Researcher: Let's set out the two chains first. The target is a DUF2141 domain-containing protein from Sphingomonadaceae, and the binder is an 80-residue minibinder.
Target sequence: MANPSAAPSDGASAAASGASASVSLTVTVENFRSGKGMLSMCLTDVEHDYIKCEEHAGSVRREIKVSAGRTIKIDRLAPGTYYLMVLHDENANGKMDTFLGVPKEGFGFSNNPALRAGPPRAHHVRFSVTGGDSEQRVKLRYLL
Starting binder sequence: NKYWKERFEKALKLMKETIKLLKKIGDKELLKKFEKVFDIHEKNIEPWVEYFEKNPDAFEKMEKELTEAHKKAKKKLKKQ

The two are predicted to dock like this:
């Protein structure tokens, strides 16, 4: 006579997989005219009005003293397309100062597009972060 | 649009007039900044017109700043 209590009732889920393919981005900023103030950076995946990066939900914002370093690593990014802006905020006032509409401080964009008046077109700034570690070397430009 | 182009070109004329005043005053530092900004704007009229059309608050801020600088320069020249 078989013992019916041997029926396994172990409902242990074997599907506890936390597969998270995250990628990283290393941003190195170059061409500082001084070691003063802050390096501010904003990264967004929103193409429309990318220049208003800090206003977009989910934007990644970083700020470091220029004296402390010129390289920022961003981990745990979702793979995708991104737009990167940097500012050398020399007086540490948290904004880009202008004179008659022209930026007074250093700025830069992913891919170092050729400068014209006004912000670069989005497709010049667009880059992909996929597979492992990506890198952007951004050269600051000073118009004044 | 021709409206924004005309507005921007009027601002450029005022910048040029302000440069003339600054040369007479002898304010070398402010003159250098004005000449550099004028050169940037003059060489890129169409892109700046497109930018200001989409960002009219930025144009109004620039226009106000320019007008104030021009008035200050005229006032300073009268004192000399």
């Amino acid at each position: 006579m078989a013992n019916p209590s041997a029926a396994p009732s172990d409902g242990a889920s074997a599907a506890a997989s936390g597969a998270s393919a995250s990628v990283s981005l290393t941003v190195t900023v170059e061409n500082f005219r001084s070691g003063k103030g802050m390096l501010s950076m904003c990264l967004t995946d929103v193409e429309h009005d990318y220049i208003k990066c800090e206003e977009h939900a989910g934007s990644v914002r970083r700020e470091i003293k220029v004296s402390a370093g010129r390289t920022i690593k961003i981990d745990r990014l979702a793979p995708g397309t991104y737009y990167l802006m940097v500012l050398h905020d020399e007086n540490a006032n948290g904004k880009m100062d202008t004179f008659l509409g022209v930026p007074k401080e250093g700025f830069g964009f992913s891919n170092n597009p050729a400068l014209r008046a006004g912000p670069p077109r989005a497709h010049h700034v667009r880059f992909s972060v996929t597979g492992g570690d990506s890198e952007q070397r951004v050269k600051l430009r000073y118009l004044l | 649009n021709k409206y924004w182009k005309e507005r921007f070109e009027k601002a450029l004329k005022l910048m040029k007039e302000t440069i003339k005043l600054l040369k007479k005053i002898g304010d070398k530092e402010l003159l250098k900044k004005f000449e550099k900004v004028f050169d940037i704007h003059e060489k890129n009229i169409e892109p700046w017109v497109e930018y200001f059309e989409k960002n009219p608050d930025a144009f109004e801020k620039m226009e106000k700043e320019l007008t104030e600088a021009h008035k200050k320069a005229k006032k300073k020249l009268k004192k000399q």
Where on the target does the binder sit?

Modeller: On a surface made of loops: target residues F99, L100, G101, V102 and K104, then A117, G118, P119 and R121, and finally L143 and L144. The binder is helical. Its helix 2 supplies most of the contacts, running from L30 to H41, while helix 3 adds W48 and Y51, and helix 4 adds M62, E65 and L66. All of this, structures and outcomes alike, is computed; no assay stands behind any of it.

Researcher: The first step is F34→Y/I40→F/W48→Y/Y51→E. Does this variant lose or gain affinity relative to the running best, which for now is the starting design?

Modeller: In the running best, F34 rests on target F99 and L100, I40 on V102, W48 on V102 and A117, and Y51 on P119. The variant is predicted to lose affinity, so the starting design stays. Y34 keeps its contacts, F40 moves to L143, Y48 keeps only A117, and E51 touches nothing lastingly. One likely contributor is E51, which puts a charge where an aromatic ring had covered a proline, though four changes came together.

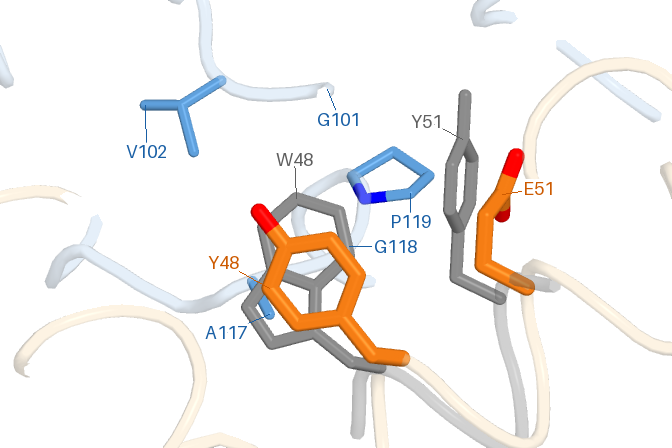
Close-up of W48→Y and Y51→E beside target residues G101, V102, A117, G118 and P119, with old side chains gray, new ones orange and the target blue. Only one of the repeated predictions is pictured each time, with dashes for its possible hydrogen bonds; the description keeps to bonds found in a majority of the models.

Researcher: Suppose N44→D/Y51→V/K61→W/L66→Q were introduced into the starting design. What would happen to its binding?

Modeller: N44, in a loop, has no lasting contact, and K61 on helix 4 only grazes target T98. Y51 covers P119 and L66 sits on L100. Binding would probably weaken, and the predicted drop is large. The binder settles differently on the target: W61 now reaches V102, P103, F107, G118, P119 and L143, V51 meets F99, and Q66 and D44 touch nothing firmly. L30 and E65 both lose F99. The bulk of W61 may favor this other placement, so its many new contacts are no sign of a better fit.

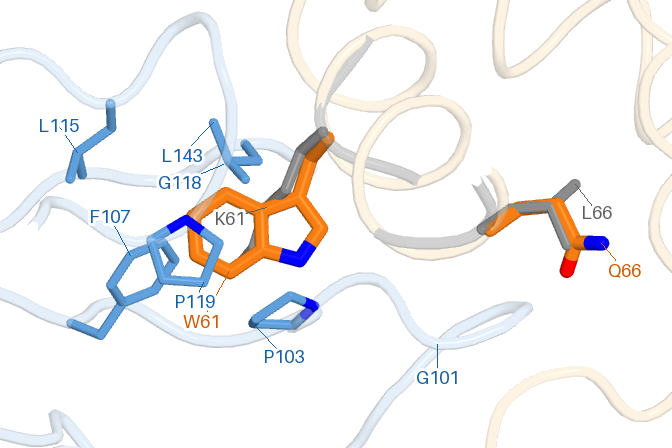
Close-up of K61→W and L66→Q, the old binder laid onto the new pose, with target residues G101, P103, F107, L115, G118, P119 and L143.

Researcher: What is the expected effect of W48→L/E65→L on binding, again from the starting design?

Modeller: W48 lies against target V102 and A117. E65, on helix 4, touches F99 and L100 and its side chain hydrogen-bonds to the backbone of L100. The pair is expected to diminish binding, so neither substitution is kept. L48 holds A117 but not V102, L65 makes only slight contact with L100, and H41 loses V102 as well. Leucine is smaller than tryptophan and has no ring, which may matter at 48, but the step can't separate the two positions.

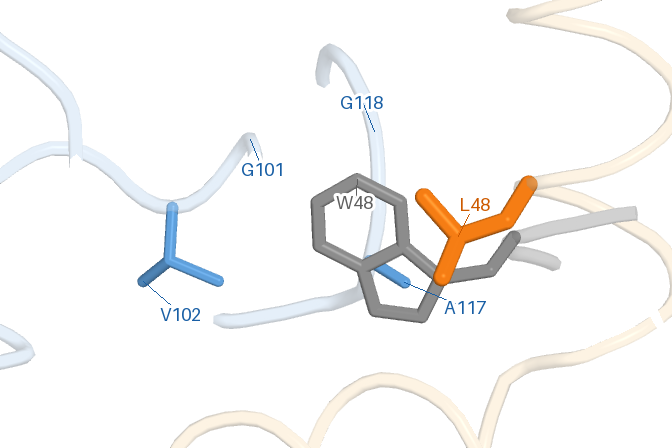
Close-up of W48→L with target residues G101, V102, A117 and G118.

Researcher: Next is V37→W/I40→V, both on helix 2. Is affinity lost or gained?

Modeller: V37 is a central contact, touching target F99, L100, V102 and L144, while I40 sits on V102. The model predicts a loss of affinity, and the starting design remains the running best. W37 keeps F99, L100 and V102 and adds a hydrogen bond to the backbone of F99, but L144 is gone. V40 only brushes L143, and H41 loses its hydrogen bond to the backbone of L100. Tryptophan is probably too large for position 37, crowding its neighbors.

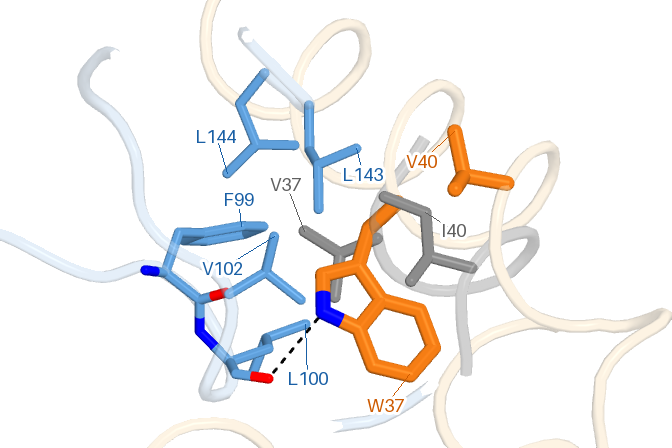
Close-up of V37→W and I40→V with target residues F99, L100, V102, L143 and L144.

Researcher: And if M15→Y/L66→I were introduced?

Modeller: M15, on helix 1, barely reaches target L100, and L66 sits on that same leucine. Binding would probably weaken, with a large predicted drop. Yet Y15 and I66 both rest on L100, and W48 gains G118. Against that, E65 loses F99, and K33 is no longer near K104, a residue of like charge. These contacts don't account for so large a fall.

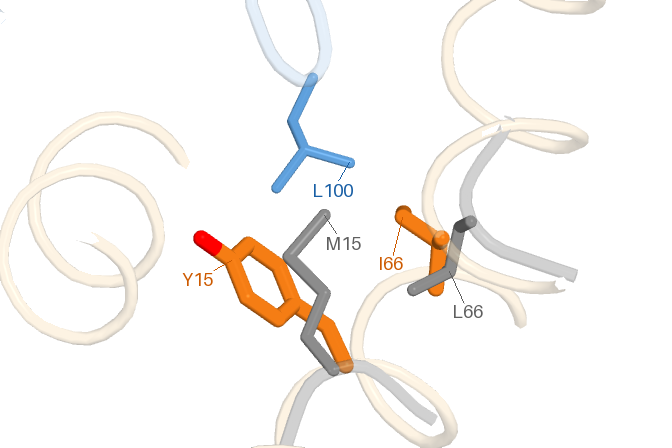
Close-up of M15→Y and L66→I with target residue L100.

Researcher: A short answer on the next step, please: what is expected of K36→L/V37→W/H41→M/N44→F?

Modeller: In the starting design, K36 lies along target L144, V37 spans F99, L100, V102 and L144, and H41 touches V102 while hydrogen-bonding to the backbone of L100. N44 has no firm contact. The set is expected to diminish binding severely. The model can't place this complex reliably, so no new contacts can be read. Tryptophan's size at 37 is again a possible factor, but nothing here isolates it.

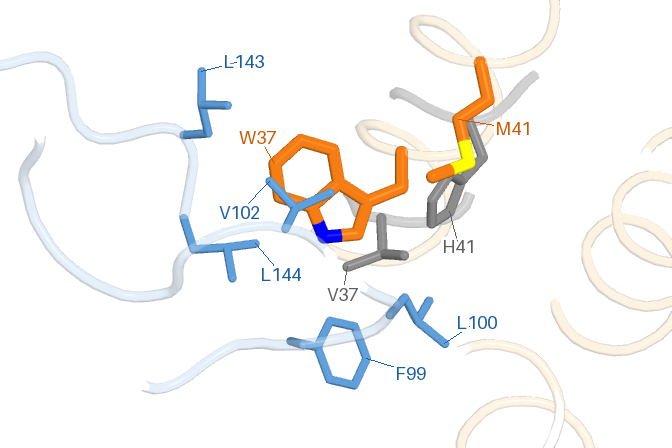
Close-up of V37→W and H41→M with target residues F99, L100, V102, L143 and L144.

Researcher: Now M15→Y/N44→Y/P47→G/W48→L. Loss or gain against the running best?

Modeller: M15 has a faint contact with target L100, P47 a faint one with A117, and N44 none that lasts; W48 covers V102 and A117. A loss of affinity is predicted. Y15 does settle on L100 and Y44 finds R116, while G47 still only skims A117. L48 keeps A117 and drops V102, H41 also loses V102, and E65 loses F99. The gains at the edge evidently don't compensate, and the missing aromatic ring at 48 may be part of the reason.

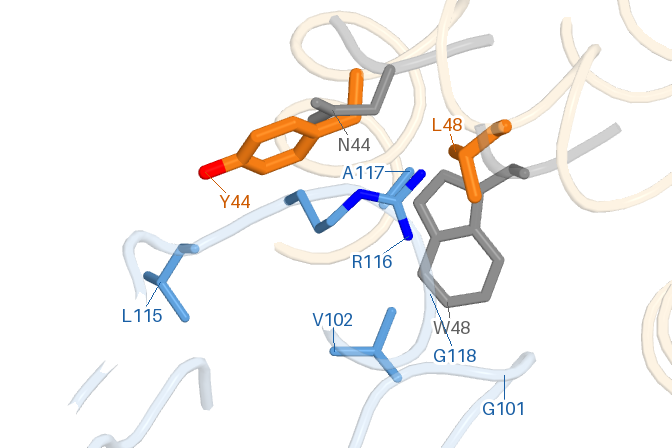
Close-up of N44→Y and W48→L with target residues G101, V102, L115, R116, A117 and G118.

Researcher: Suppose F34→L/E65→D went into the starting design. What then?

Modeller: F34 touches target F99 and L100; E65 touches both too, with its hydrogen bond to the backbone of L100. The prediction is little change at all, and the running best stands. L34 keeps F99 only, D65 hardly reaches L100 and loses the hydrogen bond, and H41 loses V102, while M15 gains L100. Aspartate keeps the negative charge on a shorter side chain, which may explain the lost reach. The hydrogen bond from 65 looks less vital than one might assume.

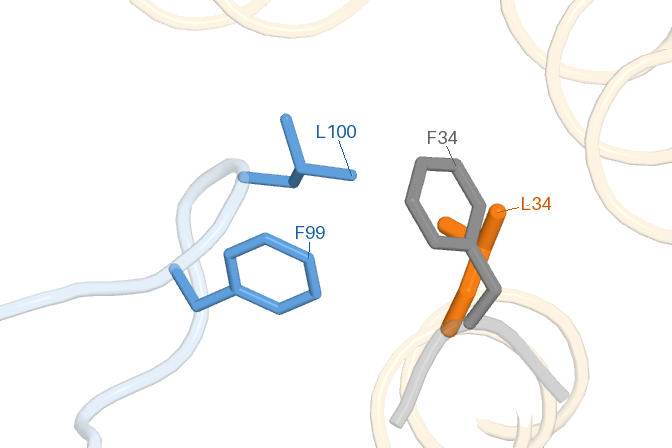
Close-up of F34→L with target residues F99 and L100.

Researcher: What is the expected effect of K33→A/K36→Q/I40→P/K61→E?

Modeller: K33 rests on target F99 with its positive charge near that of K104. K36 lies on L144, I40 on V102, and K61 grazes T98. The step is expected to diminish binding by a wide margin. The binder shifts on the target: A33 keeps F99, Q36 barely meets L143 and L144, and P40 and E61 hold nothing. V37 loses L144, and H41 loses both its contacts. Proline commonly disrupts a helix, and position 40 is within helix 2, so P40 is a plausible culprit, though not a proven one.

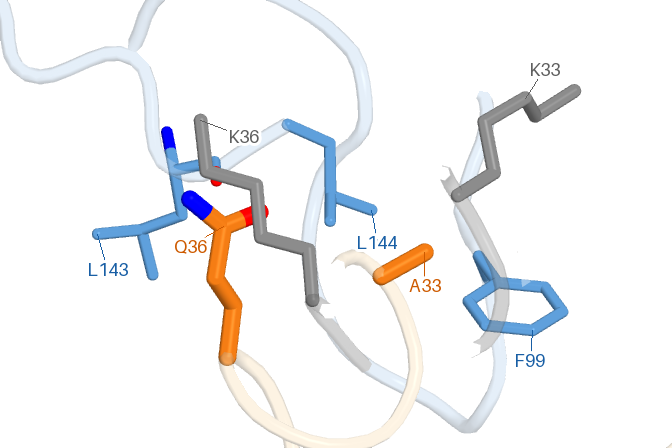
Close-up of K33→A and K36→Q with target residues F99, L143 and L144.

Researcher: And K33→V/V37→M/W48→L/E65→Y, still from the starting design: does affinity rise or fall?

Modeller: These four positions cover much of the site: K33 on target F99, V37 on F99, L100, V102 and L144, W48 on V102 and A117, and E65 on F99 and L100. Affinity is predicted to fall a long way. The complex again has no trustworthy placement, so there are no contacts to explain the result and no way to say which substitution did the damage.

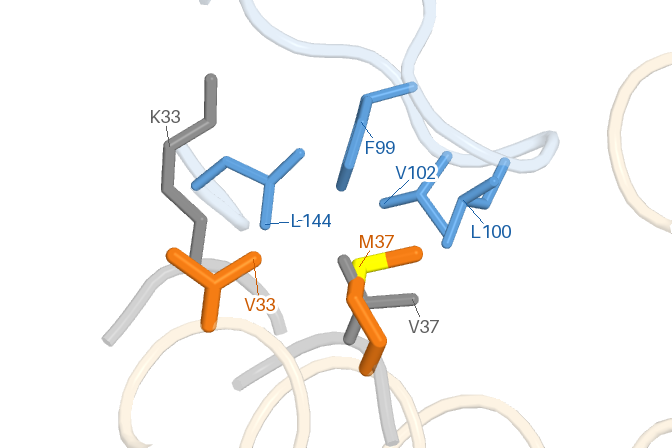
Close-up of K33→V and V37→M with target residues F99, L100, V102 and L144.

Researcher: Suppose K33→L/K54→E were introduced instead. What would happen to binding?

Modeller: K33 is the helix 2 lysine on target F99, near the like charge of K104; K54, on helix 3, has no lasting contact. Binding would likely improve, the model predicts, so L33 and E54 both carry forward into the running best. L33 touches F99 and now L144, E54 forms a salt bridge with target R121, and M15 gains L100. The likely reason is charge: one repulsion is removed and one attraction added, with the share of each unknown.

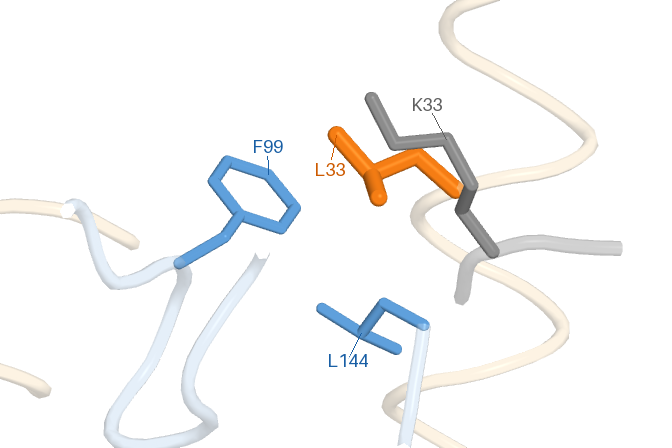
Close-up of K33→L with target residues F99 and L144.

Researcher: With L33 and E54 in place, what is expected of M62→F/E65→R?

Modeller: M62, on helix 4, sits on target L100; E65 touches F99 and L100 and hydrogen-bonds to the backbone of L100. No real effect is expected, so the running best is unchanged. F62 stays on L100, while R65 only skims it and the hydrogen bond goes. H41 and W48 each lose V102. Those losses would suggest a weaker complex, and the contacts don't show what offsets them.

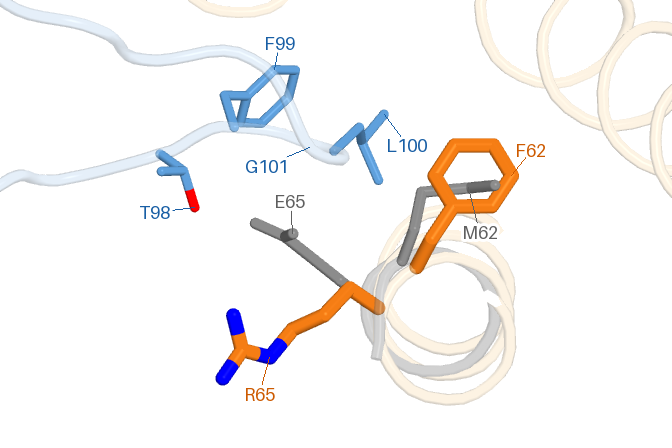
Close-up of M62→F and E65→R with target residues T98, F99, L100 and G101.

Researcher: Next, F34→T/W48→F. Is there a gain or a loss?

Modeller: F34 covers target F99 and L100, and W48 covers V102 and A117. Neither gain nor loss is predicted, and neither substitution is adopted. T34 just touches F99, F48 keeps A117, I40 loses V102, and H41 loses both V102 and its hydrogen bond. Phenylalanine at least preserves an aromatic ring at 48, which may help the design tolerate the change.

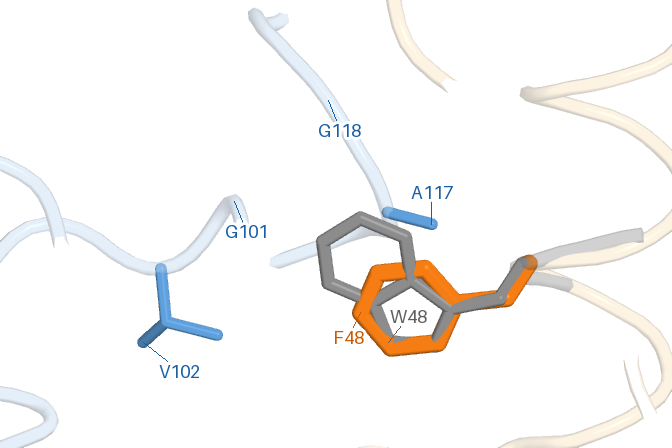
Close-up of W48→F with target residues G101, V102, A117 and G118.

Researcher: What if K36→R/I40→T were made in the running best?

Modeller: K36 lies on target L144, and I40 now touches both V102 and L143. Binding would probably weaken, according to the prediction. R36 keeps L144 and adds a hydrogen bond to its backbone, but T40 barely meets V102. Threonine is more polar than isoleucine, a poor match for a greasy contact, and that may outweigh what arginine adds.

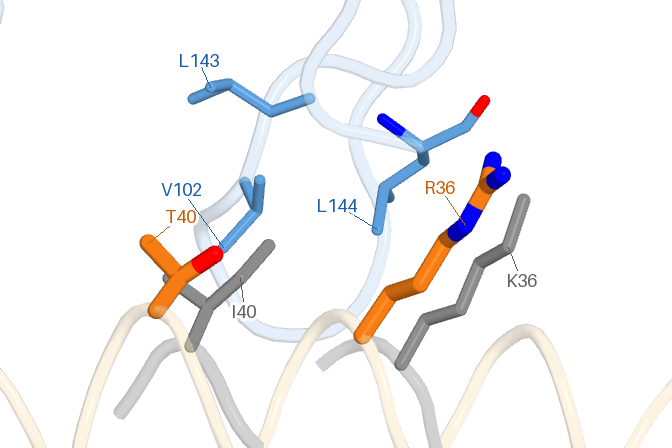
Close-up of K36→R and I40→T with target residues V102, L143 and L144.

Researcher: Then W4→M/K5→R/K10→Y/L31→A. What is the expected effect?

Modeller: The first three are on helix 1 and L31 is on helix 2; none has a lasting target contact. The expected effect is none to speak of, and the running best stays. The new residues don't touch the target either, which fits the flat result.

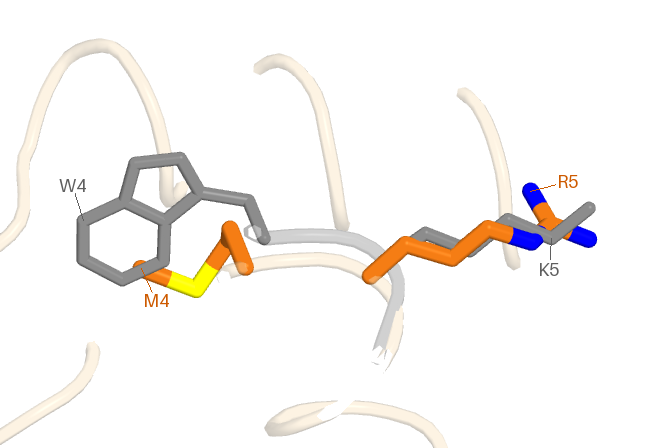
Close-up of W4→M and K5→R, with no target residue near enough to be drawn.

Researcher: Now V37→A/I40→V/H41→Y/P47→S, still on the design with L33 and E54. Does it lose or gain affinity?

Modeller: V37 touches target F99, L100, V102 and L144; I40 touches V102 and L143; H41 touches V102 and hydrogen-bonds to the backbone of L100; P47 skims A117. The variant is predicted to gain affinity, and all four substitutions carry forward. A37 keeps F99 and L100, V40 keeps V102, Y41 retains both the contact and the hydrogen bond, and S47 is much as before. L33 gains K104. There are losses too: W48 lets go of V102, E65 of F99, and E50 of a salt bridge with R121. Perhaps the small alanine leaves room for the larger tyrosine, but the contacts alone don't settle it.

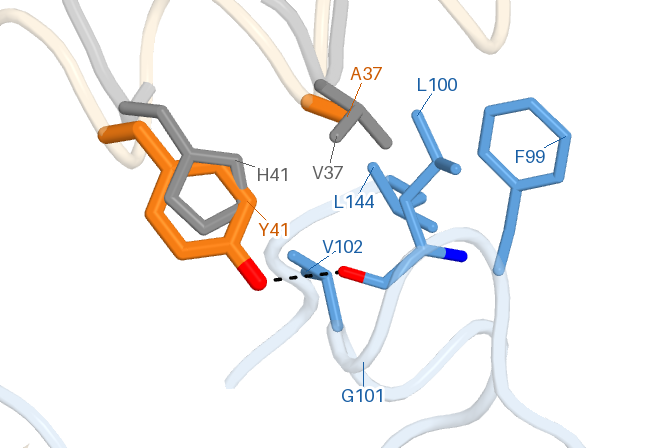
Close-up of V37→A and H41→Y with target residues F99, L100, G101, V102 and L144.

Researcher: From that new running best, suppose K32→E/I45→F were introduced. What happens?

Modeller: K32 on helix 2 and I45 on helix 3 have no lasting contact with the target. Probably little change at all, by the model's estimate, so neither is carried forward. E32 and F45 make no firm contact either, and even a reversed charge seems to matter little this far from the site.

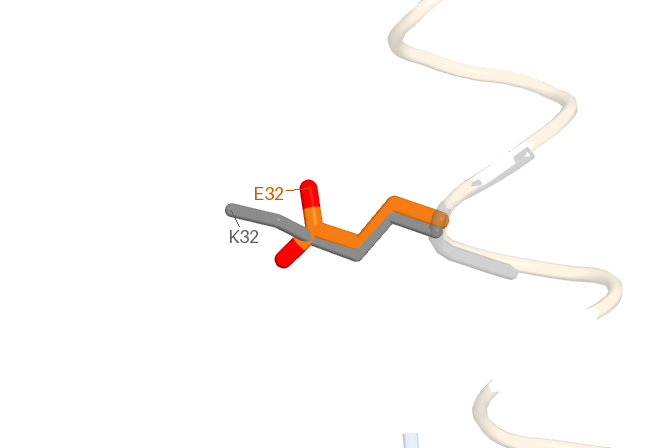
Close-up of K32→E, with no target residue near enough to be drawn.

Researcher: So which design stands at the end?

Modeller: The one carrying K33→L, K54→E, V37→A, I40→V, H41→Y and P47→S, predicted to bind better than the start.
Final binder sequence: NKYWKERFEKALKLMKETIKLLKKIGDKELLKLFEKAFDVYEKNIESWVEYFEENPDAFEKMEKELTEAHKKAKKKLKKQ

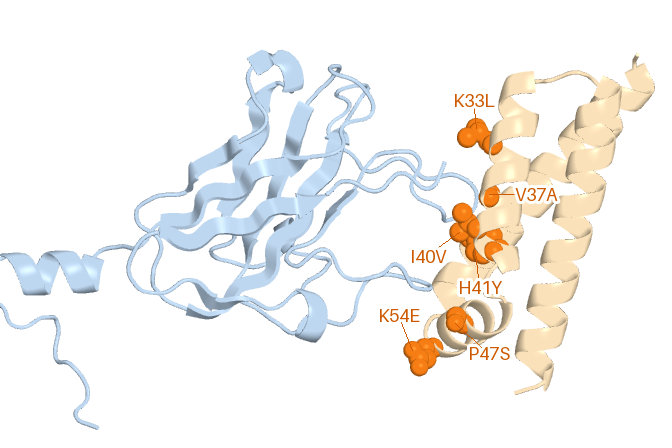
The whole final complex, target pale blue and binder pale orange, with the side chains that differ from the start as orange spheres.

Researcher: What does this target want from a binder, then?

Modeller: The predictions favor a mostly greasy helix 2 laid over F99, L100, V102 and L144. At 33, leucine does well beside K104, where lysine brought a like charge; alanine and valine appeared only in failing sets. At 37, small is favored: alanine is in the final design, while tryptophan and methionine came with losses. At 40, valine or isoleucine suits V102, and proline, threonine and phenylalanine all came with losses. At 41, histidine or tyrosine can reach the backbone of L100, whereas methionine appeared only in a failing set.

On helix 3, an aromatic at 48 is the safer choice: phenylalanine was tolerated, leucine never was, though tyrosine also sat in a losing set. Tyrosine at 51 is worth keeping over A117, G118 and P119. A negative charge near R121 may help, but the final contacts show no salt bridge there, so hold that loosely.

Some positions are more forgiving. Leucine or threonine at 34, and aspartate or arginine at 65, came with little change. K36, L66 and K61 were altered only in losing sets, which argues for caution rather than a rule. Avoid oversized side chains at 37 and 61, and don't expect much from changes that never meet the target. Most of these substitutions came in groups, so the lessons are leads to test one at a time.